# Mutating a minibinder against acetyl xylan esterase A

The target is acetyl xylan esterase A from Lentisphaera araneosa.

Target sequence: MSVSVIAEDKTDKPVHLFVLSGQSNMARMNPKTGFIPEAENLFKDEKIVYIKKSMGSQYIHRWLPEWDEIAKSKGLEENHRKKILRDGKVLYYQPILDQYKELLKKYPKPASVTFCWMQGESDAQGRVSVAYKDSLKLLISNFRRDLKRPDMNVVIGRIADYALDKKECVKIRRVQIEIANEDPHGAWVDTDDLNNIEVNGVLKNDIHYSKKGYVVLGQRFARQAHALITGKEPAKDGRP

Starting binder sequence: MKVDKTEELTDKELEILKEMLEINKEENGSTELIFSYGDLKREAGDFDPEDIDLASIIYKAKLEGDEIFLERIN

Folding the sequences together gives this model.
Amino acid sequence: MSVSVIAEDKTDKPVHLFVLSGQSNMARMNPKTGFIPEAENLFKDEKIVYIKKSMGSQYIHRWLPEWDEIAKSKGLEENHRKKILRDGKVLYYQPILDQYKELLKKYPKPASVTFCWMQGESDAQGRVSVAYKDSLKLLISNFRRDLKRPDMNVVIGRIADYALDKKECVKIRRVQIEIANEDPHGAWVDTDDLNNIEVNGVLKNDIHYSKKGYVVLGQRFARQAHALITGKEPAKDGRP
Amino acid sequence: MKVDKTEELTDKELEILKEMLEINKEENGSTELIFSYGDLKREAGDFDPEDIDLASIIYKAKLEGDEIFLERIN
Repeated sequence: MSVSVIAEDKTDKPVHLFVLSGQSNMARMNPKTGFIPEAENLFKDEKIVYIKKSMGSQYIHRWLPEWDEIAKSKGLEENHRKKILRDGKVLYYQPILDQYKELLKKYPKPASVTFCWMQGESDAQGRVSVAYKDSLKLLISNFRRDLKRPDMNVVIGRIADYALDKKECVKIRRVQIEIANEDPHGAWVDTDDLNNIEVNGVLKNDIHYSKKGYVVLGQRFARQAHALITGKEPAKDGRP
Repeated sequence: MKVDKTEELTDKELEILKEMLEINKEENGSTELIFSYGDLKREAGDFDPEDIDLASIIYKAKLEGDEIFLERIN
């Protein structure tokens, strides 16, 4: 045959790389149920790849070696900081870098990199919200530096409304919106409609989400990321 | 001597721990997890951060097939 139609290899298409990280509400979000199908629909013929690194009940310091110095600078007492730190190990940062390096071997020039973050409930429960803004901003900056992507997008999930009577929860929620709005590559996702769970015949605002809520969470991450990647305005109410 | 401590957990806590172990295996490639009882209580939604005694209990858990092996390591 003098001319053959060579099927396009998916690895030759633009590649969009996602880092999905956080605590229990990220851990419980299966990307295959909402995030991936929505991203594939939005990006059509382009390749979607992801790294997922999450663990329930983890404080932000498990991603951030600088947390103790930030917390100290915010006036948190040493005994309080030690209770949060426990063994002090940073567990979930370097493995993301290592997986990213492995993905670059197959996809050496991703068209985009987006950091999707769903975490903060532990920091509210541990009463360390005063350190959260500087901590999350530094984590985002650390990833931009170490992934060598100053243009990395960030989509921040706002922790849900399970404890609006607690100042720590309210503060974390406010900080998450502030960071997303202040970042030129930032967007956020609302979750206040995802955690309505029936308990003994009464709807409650739970700290975790319904199964349908996790599908929607993934879809919203994909939609906000797509807006950032394509130069469109992300949904301002976090409900794309 | 290894002592299995799964009797110290409620049925709800065991289900949550199994979920945590399965997620850890998928995402981190490990069948072992070290965590505090406070971490487990936070996951269950009933942790009081002012009750530090629960946070001081450290477990090592291992998932083998469908079975959980749990050891207190402090």

All structures and binding outcomes here are computed estimates, and none has been measured.

## Helix 1 and the target's K53 and R28

Consider N28K. Relative to the reference, meaning the best binder so far and at this point the starting one, predicted affinity is lowered. The binder's N28, in helix 1, hydrogen-bonds to the target's K53. Lysine would set a positive charge beside another, a plausible cause, though the model cannot place this design reliably. The mutation is dropped.

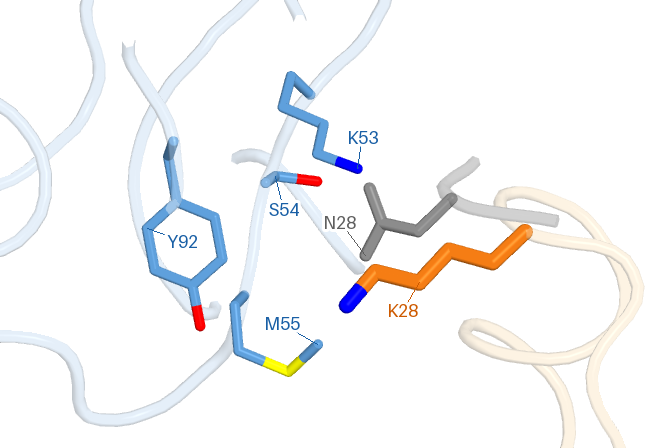
N28K near target K53, S54, M55 and Y92, with the old side chain gray, the new one orange and target residues blue. The close-ups each come from a single predicted structure, whose polar contacts are dashed; the description keeps to bonds found in a majority of the models.

When E19D, E43R and P49I are introduced into the reference, predicted binding is weakened. Binder E19 (helix 1) and E43 (helix 2) both form salt bridges with target R28, while P49 (helix 3) only grazes the target. Aspartate shortens one acid and arginine reverses the other's charge, so the pairing with R28 may suffer. No dependable complex emerges to test this, and the reference stays.

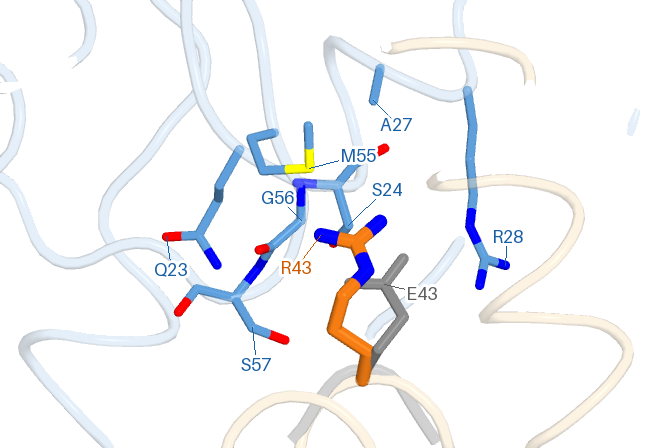
E43R, overlaid on the earlier pose, near target S24, R28 and S57.

The predicted effect of E27N, F35V and P49E on binding is strongly favorable. Binder E49 lies against target R127 and forms a salt bridge that proline could not. In helix 1, N27 gives up glutamate's bonds to target K52 and S54 and hydrogen-bonds to the backbone of target A27 instead. Position 35, in strand 1, has no lasting contact either way. The new charge pair is an attractive explanation, but this design cannot apportion credit. It becomes the reference, with all three mutations.

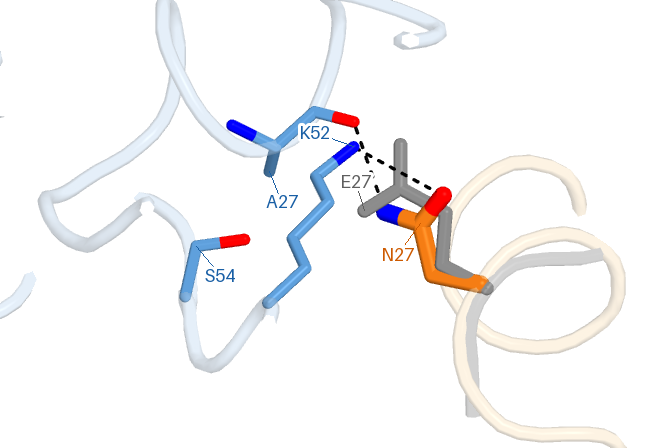
E27N near target A27, K52 and S54, with the old binder overlaid on the new pose.

## Helix 2 and the segments beside it

Relative to the new reference, the design with N27D, D39Y and R42L is predicted to bind far worse. Binder R42, in helix 2, hydrogen-bonds to target Y59, S122 and the backbone of S57, and neighboring D39 pairs with target R86. Leucine cannot make those side-chain bonds, tyrosine lacks the charge, and D27 loses the amide that may bond to target A27. Any of these could matter, as the design finds no trustworthy pose. It is set aside.

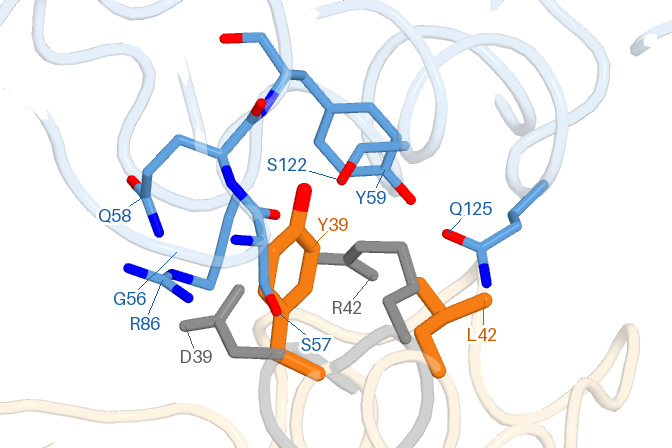
D39Y and R42L, overlaid on the earlier pose, near target S57, Y59, R86 and S122.

For the E43R, I52Y and D53E variant, predicted affinity falls sharply. Binder E43 bonds to target R28 and S57 and rests against H208. In helix 3, I52 lies against target K83 and D53 forms a salt bridge with it. The variant's placement is uncertain. An arginine facing R28 is again a suspect, but larger side chains beside K83 could also interfere. None is kept.

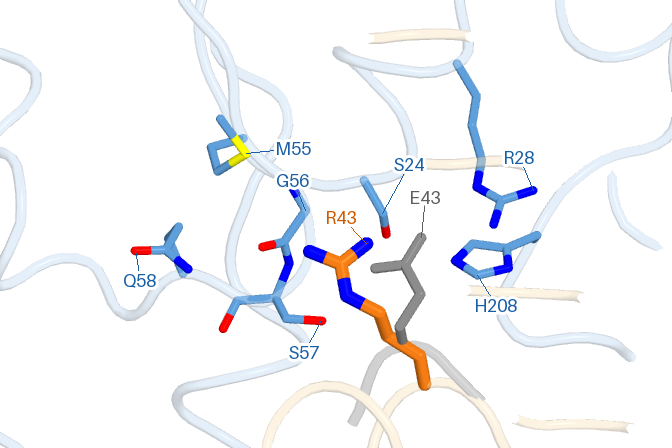
E43R, overlaid on the earlier pose, near target R28, S57 and H208.

With M20T, R42L and F47V, predicted binding weakens greatly. Binder M20, in helix 1, only skims target G56 and S57, while F47, in the loop after helix 2, rests on target Q125. The model gives no reliable complex. Loss of R42's hydrogen bonds is a likely cause, though a smaller residue at 47 may add to it. The reference stands.

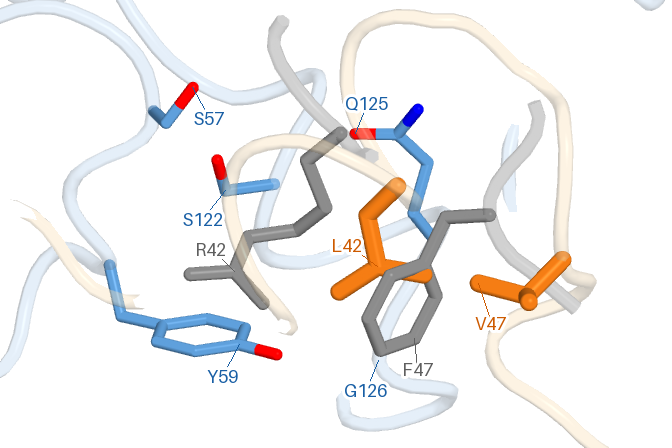
R42L and F47V, overlaid on the earlier pose, near target S57, Y59, S122 and Q125.

Consider S36T, F47Q and I52E. Predicted affinity is lowered, and the binder shifts on the target. Binder T36, in strand 1, still touches target R86 but lacks serine's hydrogen bond to it. Q47 leaves target Q125 for Y162, N205 and D206, and E52 only brushes target K83. Binder E19 also loses its salt bridge to target R28, and R42 ends up near the like-charged target R86. The new contacts apparently fail to repay these costs, and the mutations are discarded.

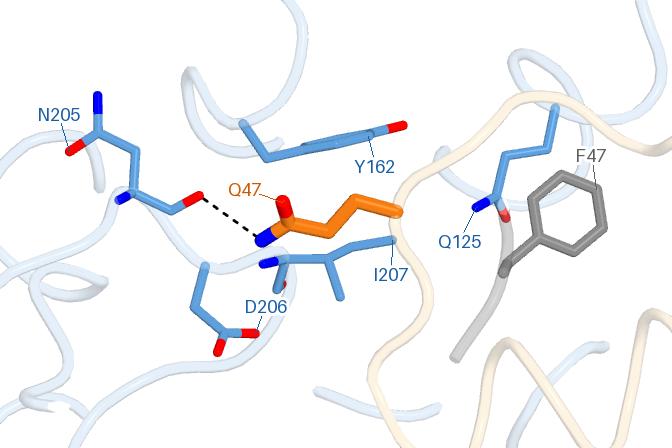
F47Q near target Q125, Y162, N205 and D206, with the old binder overlaid on the new pose.

## Polar contacts along the three helices

When N27E alone is introduced, restoring the starting residue, predicted binding is greatly weakened. The glutamate regains its salt bridge to target K52 and its hydrogen bonds to S54. Elsewhere, however, binder E43 loses its salt bridge to target R28, and R42 its hydrogen bond to target S122. In this background, a local gain seems to come at the expense of helix 2. N27 stays.

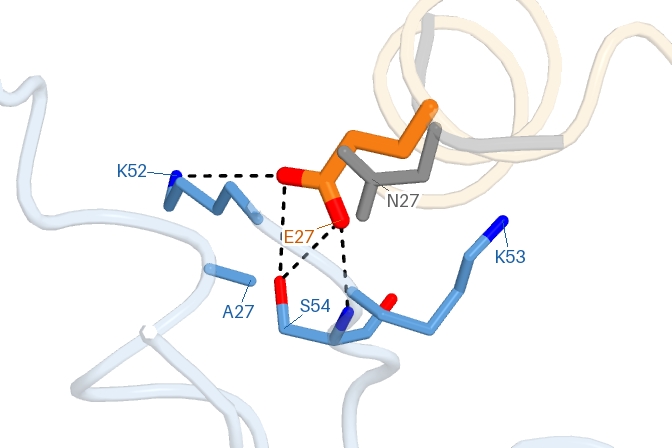
N27E near target A27, K52, K53 and S54, with the old binder overlaid on the new pose.

The predicted effect of D39T, F47N and E49Q is strongly unfavorable. The binder adopts a different pose, in which T39 hydrogen-bonds to target Q58 and neither N47 nor Q49 keeps a steady contact. The salt bridges to target R86 and R127 are gone, as is the aromatic contact with Q125. Together these may help hold the binder's orientation, and the reference retains them.

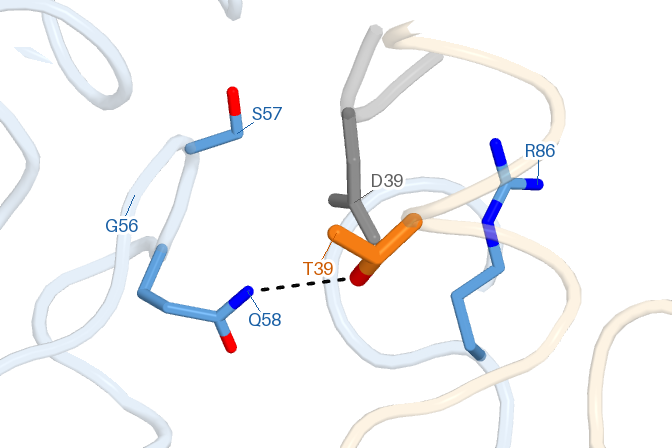
D39T near target S57, Q58 and R86.

Relative to the reference, the design with D39G, R42K and D53E is expected to bind much worse. Glycine removes the acid facing target R86 and tends to loosen a helix. Lysine keeps the charge at 42 but lacks arginine's branched set of hydrogen-bond donors, and E53 lengthens the acid paired with target K83. Without a credible pose these remain possible reasons only, and nothing is carried forward.

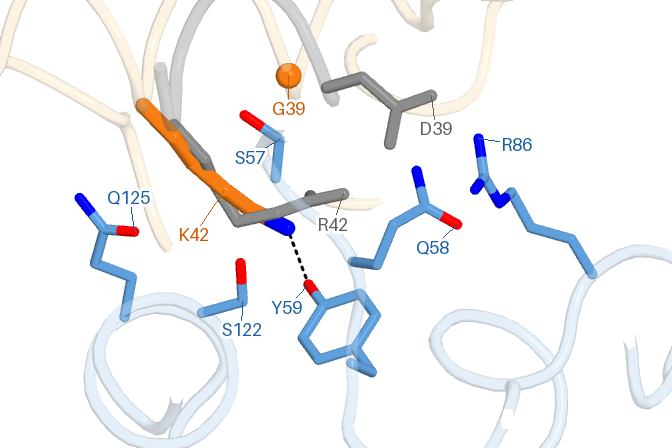
R42K and D39G near target S57, Y59, R86 and S122.

For the A55E variant, predicted affinity rises sharply. The binder's alanine, in helix 3, makes only glancing contact with target R86. Glutamate reaches target Y59, lying against it and forming a hydrogen bond, while binder R42 settles against target S57. Since R42 also bonds to Y59, the new acid plausibly reinforces an existing polar network. This design becomes the reference.

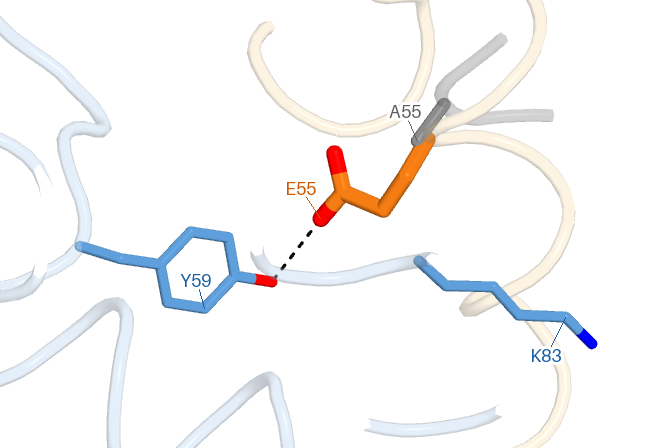
A55E near target Y59 and K83.

## The edges of helix 1 and the loop after helix 2

With N28M, predicted binding holds about steady. In this reference, binder N28 only skirts target K53, S54 and M55. Methionine lies against target K53, Y92 and P95, and binder M20, I23 and N24 gain contact with target M55. A nonpolar chain appears to fit here, but the contacts do not explain the lack of benefit. The reference is unchanged.

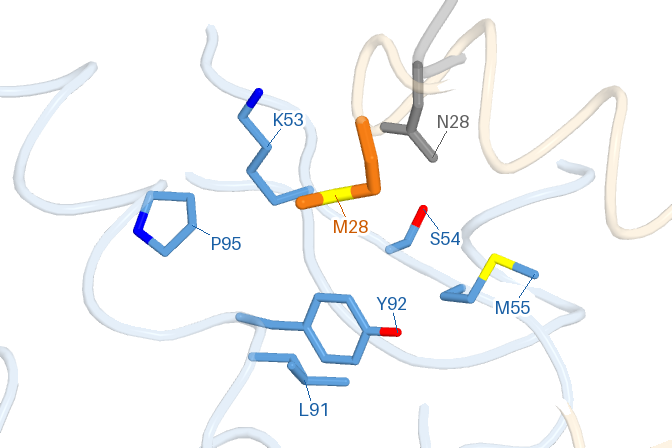
N28M near target K53, Y92 and P95.

Consider E19K, G45T and D48N. Predicted affinity is lowered substantially, and the model settles on no convincing arrangement. Lysine replaces the binder acid paired with target R28, inviting repulsion. In the loop, G45 grazes target Q125 and I207, and threonine might strain the backbone there, while D48 has no lasting contact to lose. The mutations are dropped, their separate effects unknown.

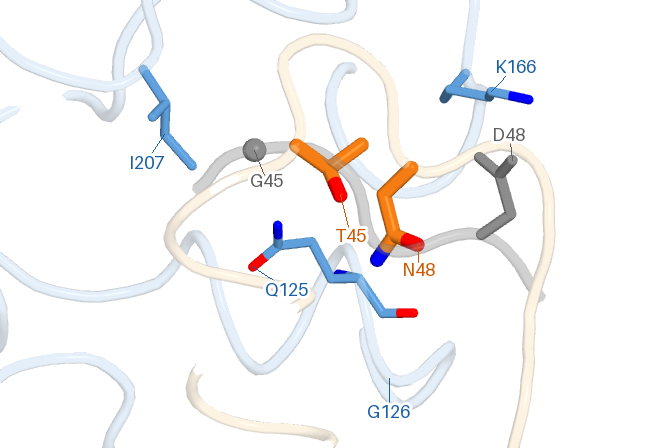
G45T and D48N, overlaid on the earlier pose, near target Q125, G126 and I207.

When E26M, R42A and I58V are introduced, predicted binding is severely weakened. Binder E26, in helix 1, scarcely reaches target N30, and I58, in strand 2, rests on target R86. Alanine removes nearly all of the R42 side chain that spans target S57, Y59, S122 and Q125. That seems the likeliest cause, although the pose is unresolved and the mutation is not isolated. The reference remains.

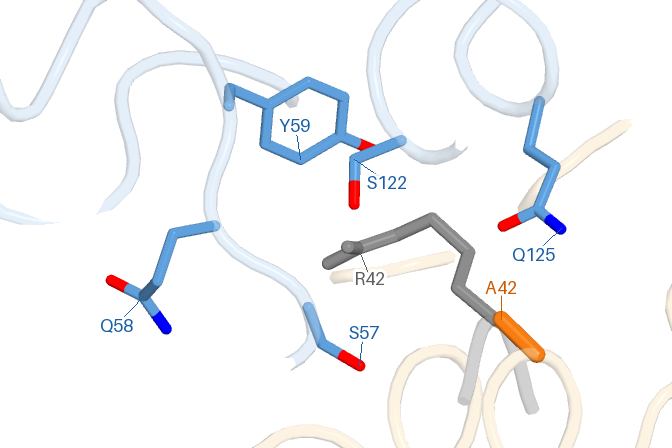
R42A near target S57, Y59, S122 and Q125.

## Around the target's K52, Q125 and M55

The predicted effect of N27E on the present reference, which carries E55, is roughly neutral. Glutamate again trades the backbone bond to target A27 for bonds to K52 and S54. This time binder E43 keeps target R28, and R42 keeps target S122. E55 may steady that region enough to tolerate the swap, which shows why a mutation must be judged in its background. N27 is retained.

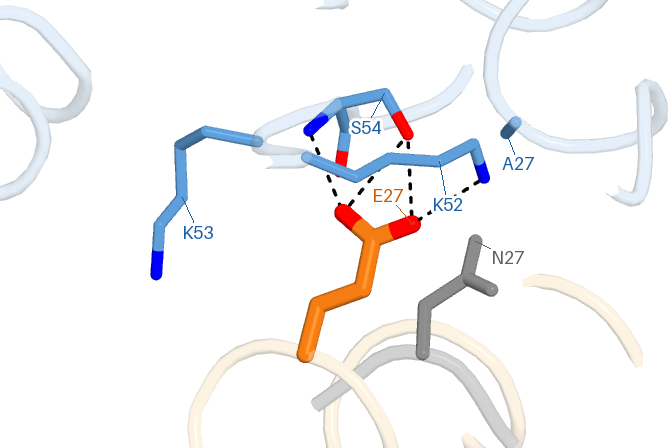
N27E near target A27, K52, K53 and S54.

Relative to the reference, the design with A44L, F47L and D53L is predicted to bind worse. Binder L44, in helix 2, only grazes target I207, just as alanine does. L47 makes less contact with target Q125 than phenylalanine, and L53 forfeits the salt bridge to target K83. The leucines seem to give up useful contacts without adding any, and they are not kept.

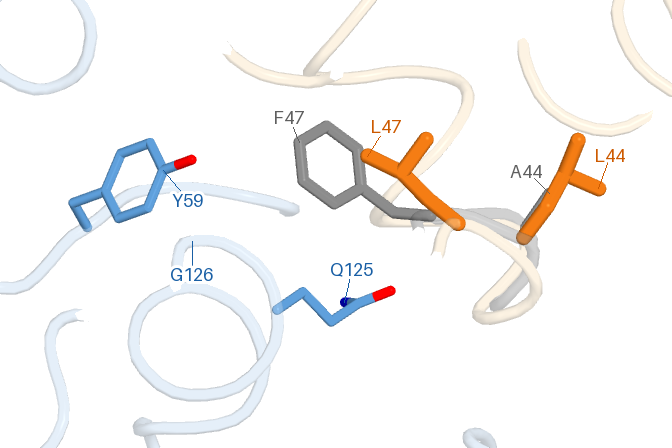
F47L and A44L near target Y59, Q125 and G126.

For the M20F, N27E and N28M variant, predicted affinity rises. Binder M20 only brushes target G56, whereas the F20 ring lies against both M55 and G56. E27 bonds to target K52 and S54, and M28 rests on target Y92 and P95. Binder I23 and N24 also meet target M55. N27E and N28M are each about neutral alone in this background, which points to F20 or to cooperation among the three, since F20 is never tested by itself. All three are carried forward.

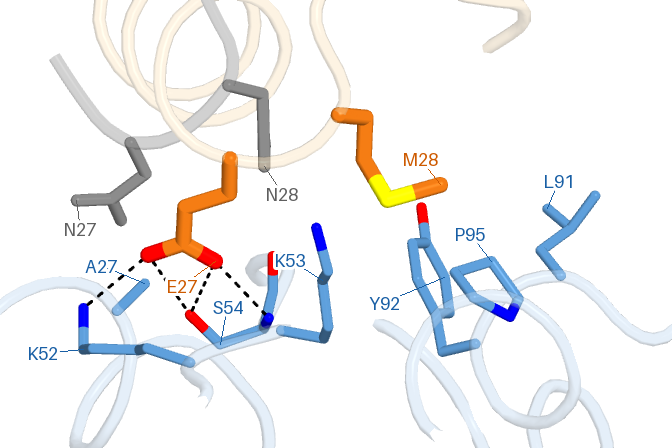
N27E and N28M near target K52, S54, Y92 and P95.

## The interface as a whole

This last design is the best overall. It has a confidently modelled interface and is predicted to bind far better than the start, from which it differs by M20F, N28M, F35V, P49E and A55E.

Final binder sequence: MKVDKTEELTDKELEILKEFLEINKEEMGSTELIVSYGDLKREAGDFDEEDIDLESIIYKAKLEGDEIFLERIN

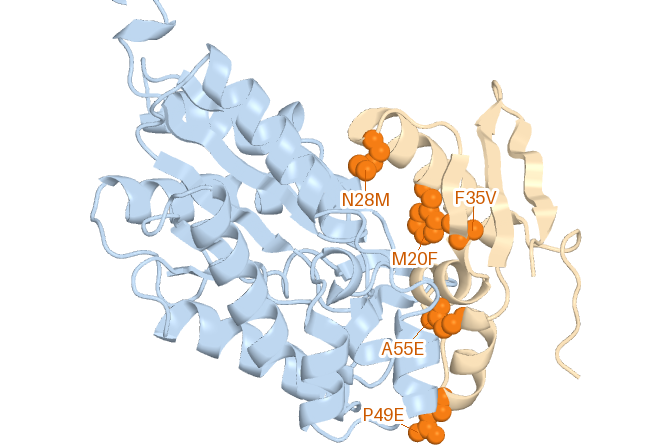
The final complex, with the target pale blue, the binder pale orange and side chains that differ from the start as orange spheres.

The predictions favor a binder that meets this target's basic residues with acids: binder E19 and E43 for target R28, D39 for R86, E49 for R127 and D53 for K83. They favor arginine at binder position 42, bonded to target S57, Y59 and S122, with glutamate at 55 also engaging Y59. A55E is the only mutation with a predicted gain on its own.

Around this polar center, the favored binder side chains are nonpolar: F20 and I23 on target M55, F47 on Q125 and I52 on K83. Methionine is tolerated at 28, and position 27 accepts asparagine or glutamate when E55 is present.

The predictions disfavor positive charges at binder positions 19, 28 and 43, replacing R42 or F47, and removing the acids at 39, 49 and 53. Most of those warnings come from combined mutations, so they are less certain for any one position.